Mutating a minibinder against a viral acetyltransferase

The target is an acetyltransferase from a viral metagenome, or possibly one domain of it.

Target sequence: MVIMQEVNWDKLRDGYTHFKLFHPTPEKLDHVVKWLVDGFLNLEDYERDPVKAWGIMKYYITPGKVHALYEIDDFKGLFGIVDIIPGYRASALLKLWGAEAWKPSLVKEADRLIRDYMDEFKLRRLSTETADRRVERMAKMVGFKTEGACKNAFMWNGKLYNKMCMSITRGH

Starting minibinder: MNLFMLKQLRKKVENGESVEVVLKLADNIISIFENHLEYAEIYDSKEEKEKVKKEFEEVLKEIKKILKEYVKKKKK

Predicted complex (target, then binder):
């Protein structure tokens, strides 16, 4: 007999110091849209406009147990576990615009948050993608490993960059 | 109100962008505030709900002003 374990949402909601569930006020959403449109390697050229950036954010803020976005500290960034398929996989998002946001205490807590989601949803794979080598380094600090690069797979200001595909996997 | 998305709407109106582009961006700005009001109706105090309604009214007035300028430019 398989016992279905209910996800511990109280832990996931309240169990962190650096991460609070995202409260999508218009000013915060506007800030994220601006950062996506203006920021280095945040969106590809073909989607660097406010309409598409808002569509991306609207998708991830839609209520549901399979998308979770967190504000980092004093709105220094967003972290998300999204597109959760229980027993299988999810994707991770990291968006940082605040100074000193990727400090040791936050990194340790991000690692715990990731473990909690992989445990609670029995994930065998958590994946992320980035064209930004700085973001790749940050992802490695919480256990992501680069699986490969898609060459010339990200265009920003008319220049082509490689897109690194990264993951955390578990044997189950 | 000095939102990036309102500045972008003004820019697209100034550039004479298509009706589809202008109206879609205006609708998206409205959608952000509608989502915020819906969230406030469920989760926030009475005082916060009134603040959110006032903000929404202010942005609607600004969008209407911008769209009036768009219509004026298209008539030239």
């Amino acid at each position: 007999m398989v016992i279905m374990q209910e996800v511990n949402w109280d832990k996931l909601r309240d169990g962190y110091t650096h991460f609070k569930l995202f409260h999508p006020t218009p000013e915060k959403l506007d800030h994220v849209v601006k950062w996506l449109v203006d920021g280095f390697l945040n969106l590809e050229d073909y989607e660097r406009d406010p309409v598409k950036a808002w569509g991306i954010m609207k998708y991830y803020i839609t209520p549901g147990k399979v998308h979770a976005l967190y504000e980092i500290d004093d709105f220094k960034g967003l972290f998300g576990i999204v597109d959760i398929i229980p027993g299988y996989r999810a994707s991770a998002l990291l968006k940082l615009w605040g100074a000193e946001a990727w400090k040791p205490s936050l990194v340790k807590e991000a690692d715990r948050l990731i473990r909690d989601y992989m445990d609670e949803f029995k994930l065998r794979r958590l994946s992320t993608e980035t064209a930004d080598r700085r973001v790749e380094r940050m992802a490695k600090m919480v256990g992501f490993k680069t699986e490969g690069a898609c060459k010339n797979a990200f265009m920003w200001n008319g220049k082509l960059y490689n897109k690194m595909c990264m993951s955390i996997t578990r044997g189950h | 109100m000095n939102l990036f998305m309102l500045k972008q709407l003004r820019k697209k109106v100034e550039n004479g962008e298509s009706v589809e582009v202008v109206l879609k961006l205006a609708d998206n700005i409205i959608s952000i505030f509608e989502n915020h009001l819906e969230y406030a109706e469920i989760y926030d105090s009475k005082e916060e709900k009134e603040k959110v309604k006032k903000e929404f009214e202010e942005v609607l007035k600004e969008i209407k002003k911008i769209l009036k300028e768009y219509v004026k430019k298209k008539k030239k």

Every structure and every change in binding described here comes from a model's prediction of the complex, and none was measured.

Trial 1 made the mutation F33V in the starting design, which served as the first template, meaning the best design so far. F33, in the binder's second helix, lay against the target's P26. Predicted affinity was lower, and the template was kept. The variant could not be placed on the target with confidence, so its contacts were unknown. An aromatic ring stacks well on a proline ring, and valine may have been too short to replace it. Valine's branching close to the backbone also suits a helix poorly.

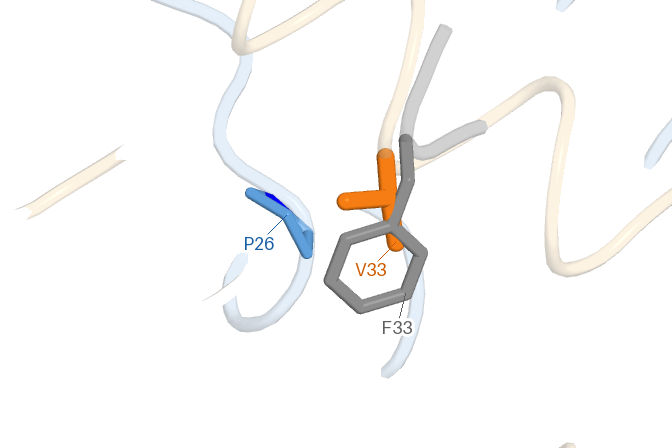
F33V beside the target's P26, with the old side chain in gray, the new one in orange and the target's residues in blue. Dashes in these pictures mark polar contacts in a single prediction; the text counts only contacts that most of the models share.

Trial 2 tested S31Q in the same helix, where the small serine touched the target's W54. Computed binding went up, and Q31 became part of the template. The glutamine still rested against W54 and now also made hydrogen bonds to that residue and to the target's K58. Its extra length probably let it do two jobs, laying its methylene groups along the tryptophan while bringing its amide to polar partners that serine could not reach.

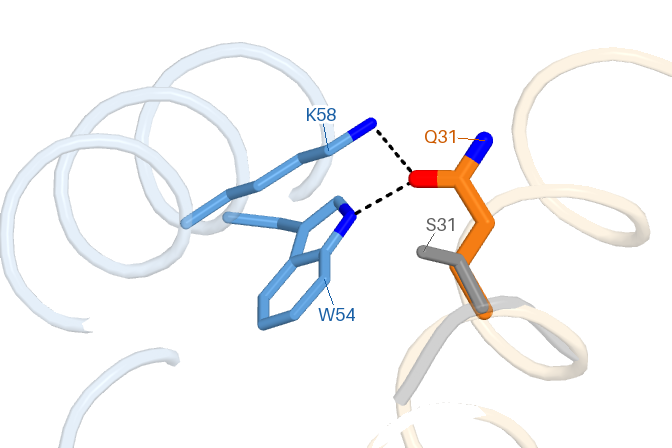
S31Q with the target's W54 and K58.

Trial 3 combined N28D+F33Q, both in the second helix. N28 sat against the target's W54, and F33 against its P26. Predicted affinity was much lower, and neither mutation was retained. No reliable binding pose emerged. Aspartate would have put a negative charge beside a largely nonpolar ring, while glutamine removed the aromatic partner of P26. The second explanation agreed with trial 1, but the pair did not show how much each mutation cost.

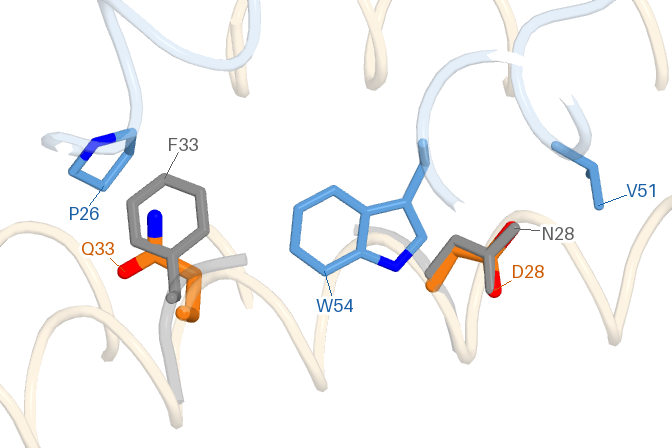
N28D+F33Q overlaid on the template's pose, with the target's P26, V51 and W54.

In trial 4, Y39F removed the hydroxyl from a tyrosine farther along the second helix, whose side chain met H23 in a loop of the target. Computed binding was essentially unchanged, so the template kept Y39. The phenylalanine touched H23 just as the tyrosine had. This suggested that the ring supplied the contact and that the hydroxyl added little.

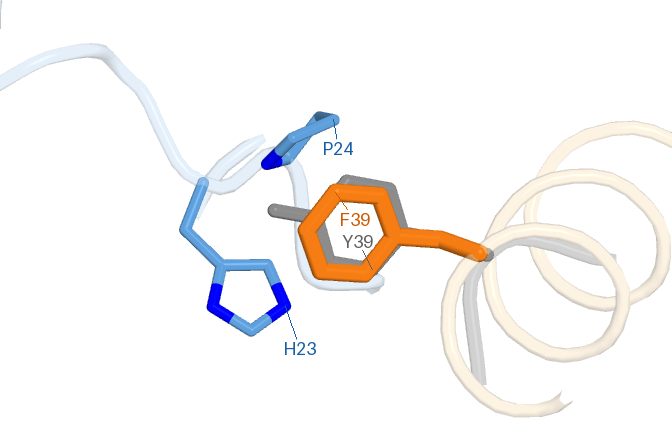
Y39F with the target's H23 and P24.

Trial 5 paired L3H+Q31V. L3, in the loop just before the binder's first helix, leaned on the target's D30, while Q31 held its hydrogen bonds to the target's W54 and K58. Computed binding went down sharply, and the pair was dropped. The prediction left the variant's position on the target uncertain. Valine has no side-chain group that can form hydrogen bonds, so it could not have reproduced those of Q31, and histidine put a polar ring in place of an aliphatic side chain. Either could have been responsible.

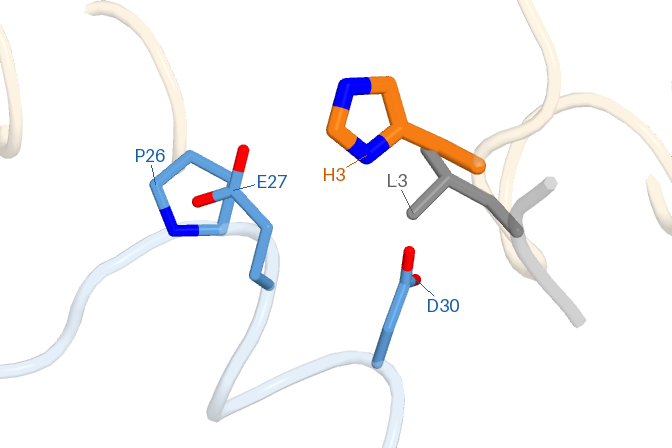
L3H, one of the two mutations, with the target's P26, E27 and D30.

Trial 6 made L3V alone, shortening the leucine that touched the target's D30 by one carbon. Predicted affinity was far lower, and L3 stayed. Again there was no trustworthy pose to inspect. Valine is also hydrophobic, so nonpolar character was evidently not enough here. Together with the histidine variant, this suggested that leucine's particular reach and shape mattered, although its modest contact did not explain so large a loss.

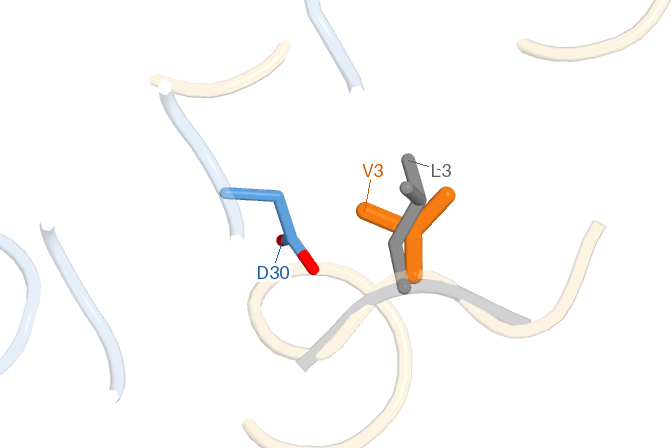
L3V with the target's D30.

Trial 7 introduced M5H+Q31Y. M5, near the start of the first helix, made a backbone hydrogen bond to the target's D30 and set its side chain against the target's V33. Q31 bridged the target's W54 and K58. The pair brought a steep drop in computed binding and was discarded. The model found no dependable arrangement for the complex. Both mutations replaced a flexible side chain with a rigid ring, which may have fitted poorly, and tyrosine was unlikely to present its hydroxyl where the glutamine amide had been. Their separate effects remained unknown.

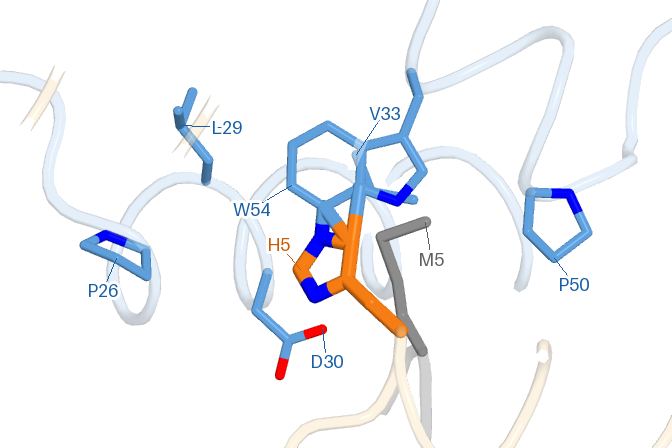
M5H, one of the two mutations, with the target's P26, L29, D30, V33, P50 and W54.

Trial 8 used the single mutation M5W, putting the largest side chain where methionine had met the target's V33 and bonded through its backbone to D30. Predicted affinity was much lower, leaving the template as it was. This variant also lacked a convincing pose. A plausible reading was that position 5 had little room for a ring, and that crowding there could displace the neighboring backbone from D30. The histidine variant in trial 7 was consistent with that idea.

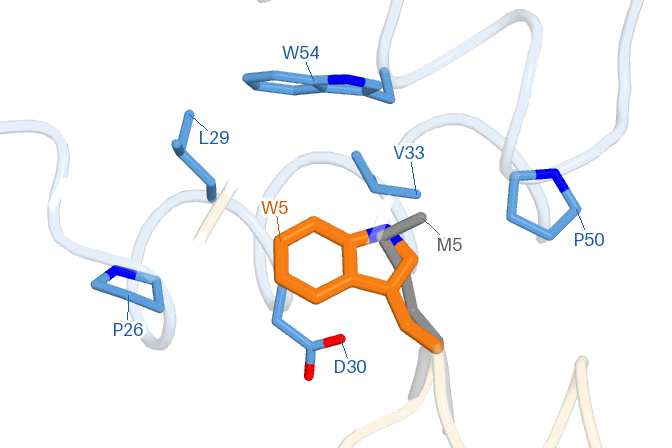
M5W with the target's P26, L29, D30, V33, P50 and W54.

Trial 9 placed tryptophan one residue earlier, with F4W. F4 made its own backbone hydrogen bond to the target's D30 and lay across V33, K34 and V37 on the same target helix. Predicted affinity was higher, and W4 joined Q31 in the template. The tryptophan preserved all of those contacts and also reached the target's P50. The larger ring system probably covered more of a broad nonpolar patch, formed by the valines, the proline and the hydrocarbon part of the lysine. The same amino acid had thus given opposite results at adjacent positions, which point in different directions from a helix.

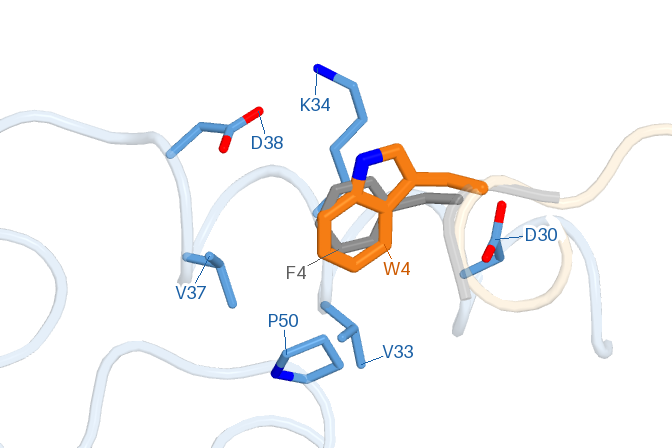
F4W with the target's D30, V33, K34, V37, D38 and P50.

Trial 10 tested M5L, again replacing the methionine that touched the target's V33 and hydrogen-bonded to D30 through its backbone. Computed binding went up, and L5 was carried forward. The backbone bond survived, while the side chain now rested against D30 instead of V33. That exchange did not by itself explain the gain. Leucine is close to methionine in size but less flexible, so it may have filled the space at a smaller cost in lost motion, without the awkward shape of histidine or tryptophan.

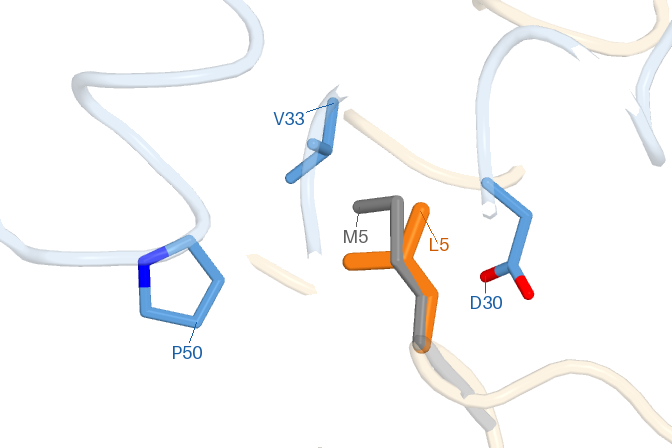
M5L with the target's D30, V33 and P50.

Trial 11 combined W4Y+Y39H, at opposite ends of the interface. W4 spanned the target's V33, K34, V37 and P50, with its backbone bonded to D30, and Y39 touched the target's H23. Predicted affinity was markedly lower, so both original residues stayed. Y4 kept the backbone bond and the contacts with V33 and K34 but lost V37 and P50. H39 left H23 for the target's P63, and H23 instead touched the binder's Y43 and formed a hydrogen bond with the binder's D44. The binder's L3 and L5 also lost side-chain contacts with the target's E27 and D30, respectively. The smaller footprint at position 4 was a likely contributor, but with both ends rearranged, the loss could not be assigned to one mutation.

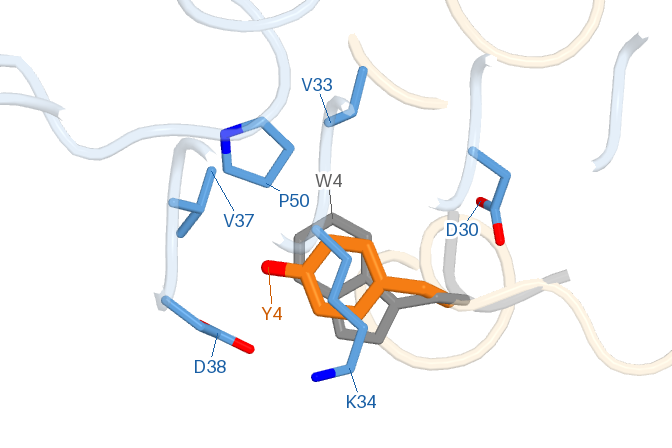
W4Y, one of the two mutations, with the target's D30, V33, K34, V37, D38 and P50.

Trial 12 made N28R+I32F in the middle of the second helix. N28 touched the target's W54, and I32 nestled among its P26, L29 and W54. Computed binding went down a long way, and the template was unchanged. Both new residues kept the old contacts and extended them, R28 to the target's V51 and F32 to its D30. Meanwhile, the side chain of the binder's L5 lost touch with D30. The larger residues may have crowded the center of the interface and pushed the first helix out of its best position. Whichever was at fault, touching more target residues had not made for a better predicted fit.

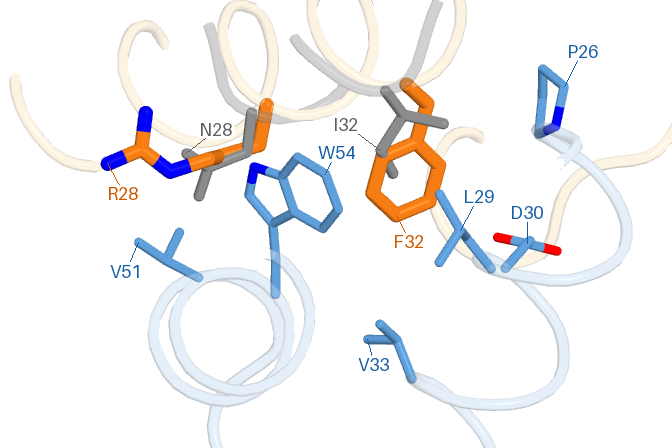
N28R+I32F with the target's P26, L29, D30, V33, V51 and W54.

Trial 13 paired N28A+H36N. N28 lay against the target's W54, and H36, two turns along the same helix, touched the target's T25 and P26. Predicted affinity was much higher, and both mutations entered the template. A28 still met W54, and N36 kept P26 while giving up T25. The binder's K24 also lost contact with the target's V51. The contacts alone therefore did not account for the improvement. Alanine favors helices and offers tryptophan a small nonpolar surface, which would fit the poor results of the pairs carrying charged aspartate or arginine there. Asparagine may have eased crowding near P26. Neither mutation was tested alone, so the credit belonged to the pair.

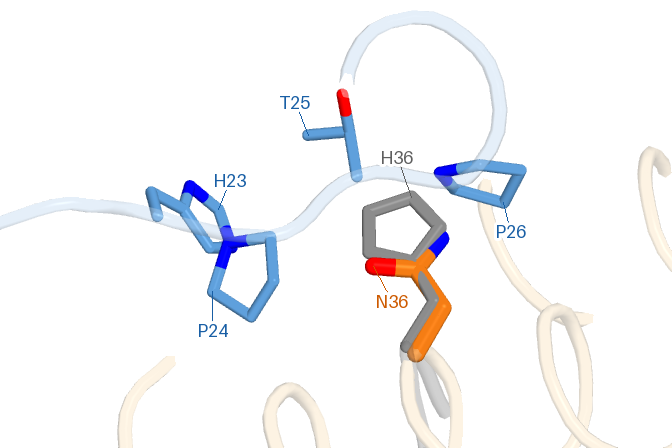
H36N, one of the two mutations, with the target's H23, P24, T25 and P26.

Trial 14 tested A40D at a position in the second helix that had no consistent contact with the target. Computed binding went down, and A40 was retained. D40 made no lasting contact either, but its neighbors shifted. The binder's Y39 moved from the target's H23 to P63, its I42 formed a backbone hydrogen bond with H23, and its N35 came against the target's W54. Aspartate is a much poorer helix former than alanine, so it may have disturbed this part of the helix and changed how it met the target.

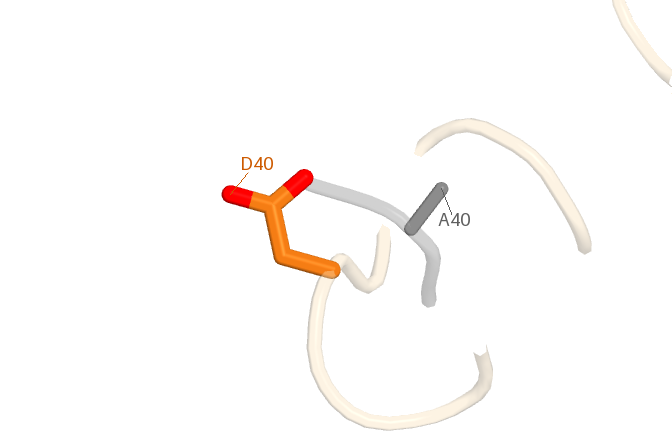
A40D, with no target residue near enough to be shown.

Trial 15 combined Y43N+K64A, in the binder's second and third helices. Neither original residue touched the target consistently. Predicted affinity stayed about level, and the mutations were not adopted. N43 and A64 likewise remained clear of the target. Both positions probably lay outside the working interface, and these substitutions apparently did little to disturb it.

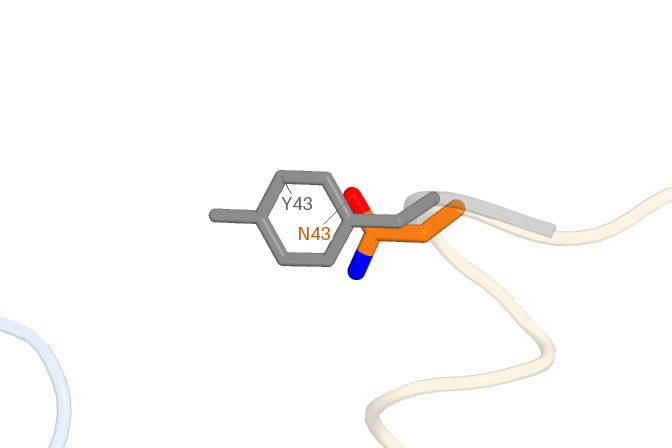
Y43N, one of the two mutations, with no target residue near enough to be shown.

The best design overall was the template from trial 13, carrying F4W+M5L+N28A+S31Q+H36N. Its predicted affinity was much higher than that of the starting design, and its interface was modelled with confidence.

Final minibinder: MNLWLLKQLRKKVENGESVEVVLKLADAIIQIFENNLEYAEIYDSKEEKEKVKKEFEEVLKEIKKILKEYVKKKKK

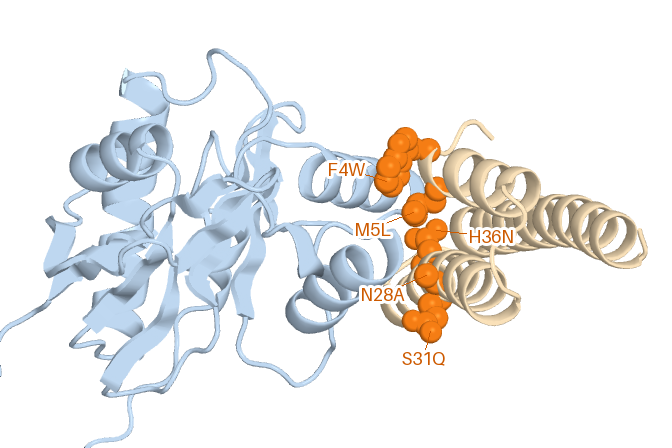
The whole final complex, with the target in pale blue, the binder in pale orange and the side chains that differ from the start as orange spheres.

The predictions favored a binder that held the target with two regions. In the first, the backbone at binder positions 4 and 5 hydrogen-bonded to the target's D30. Position 4 did best with a large aromatic side chain, tryptophan, covering the target's V33, K34, V37 and P50. Positions 3 and 5 on either side did best with leucine. Valine at 3 and tryptophan at 5 were strongly disfavored, and pairs with histidine at either position also fared badly.

In the second region, the binder's second helix ran past the target's W54 and P26. The predictions favored glutamine at 31, long and polar enough to bond to W54 and K58, and small residues at 28 and 36, with alanine and asparagine supported only as a pair. Hydrophobic I32 sat among the target's P26, L29 and W54, and aromatic F33 against P26 was preferred to both replacements tried. The binder's L25 met the target's V51, though it was never varied, and either tyrosine or phenylalanine served at 39 against the target's H23. The binder's E55 remained close to the target's E27, a meeting of like charges that went untested.

The changes to avoid, by these predictions, were removing the ring at 33, losing the amide at 31, shrinking position 4, and adding charge or bulk at 28 and 32, although the evidence for all but the first came mainly from paired mutations. Aspartate at 40 was also disfavored, even without touching the target. Throughout, side chains matched to the available space did more for computed binding than simply adding contacts.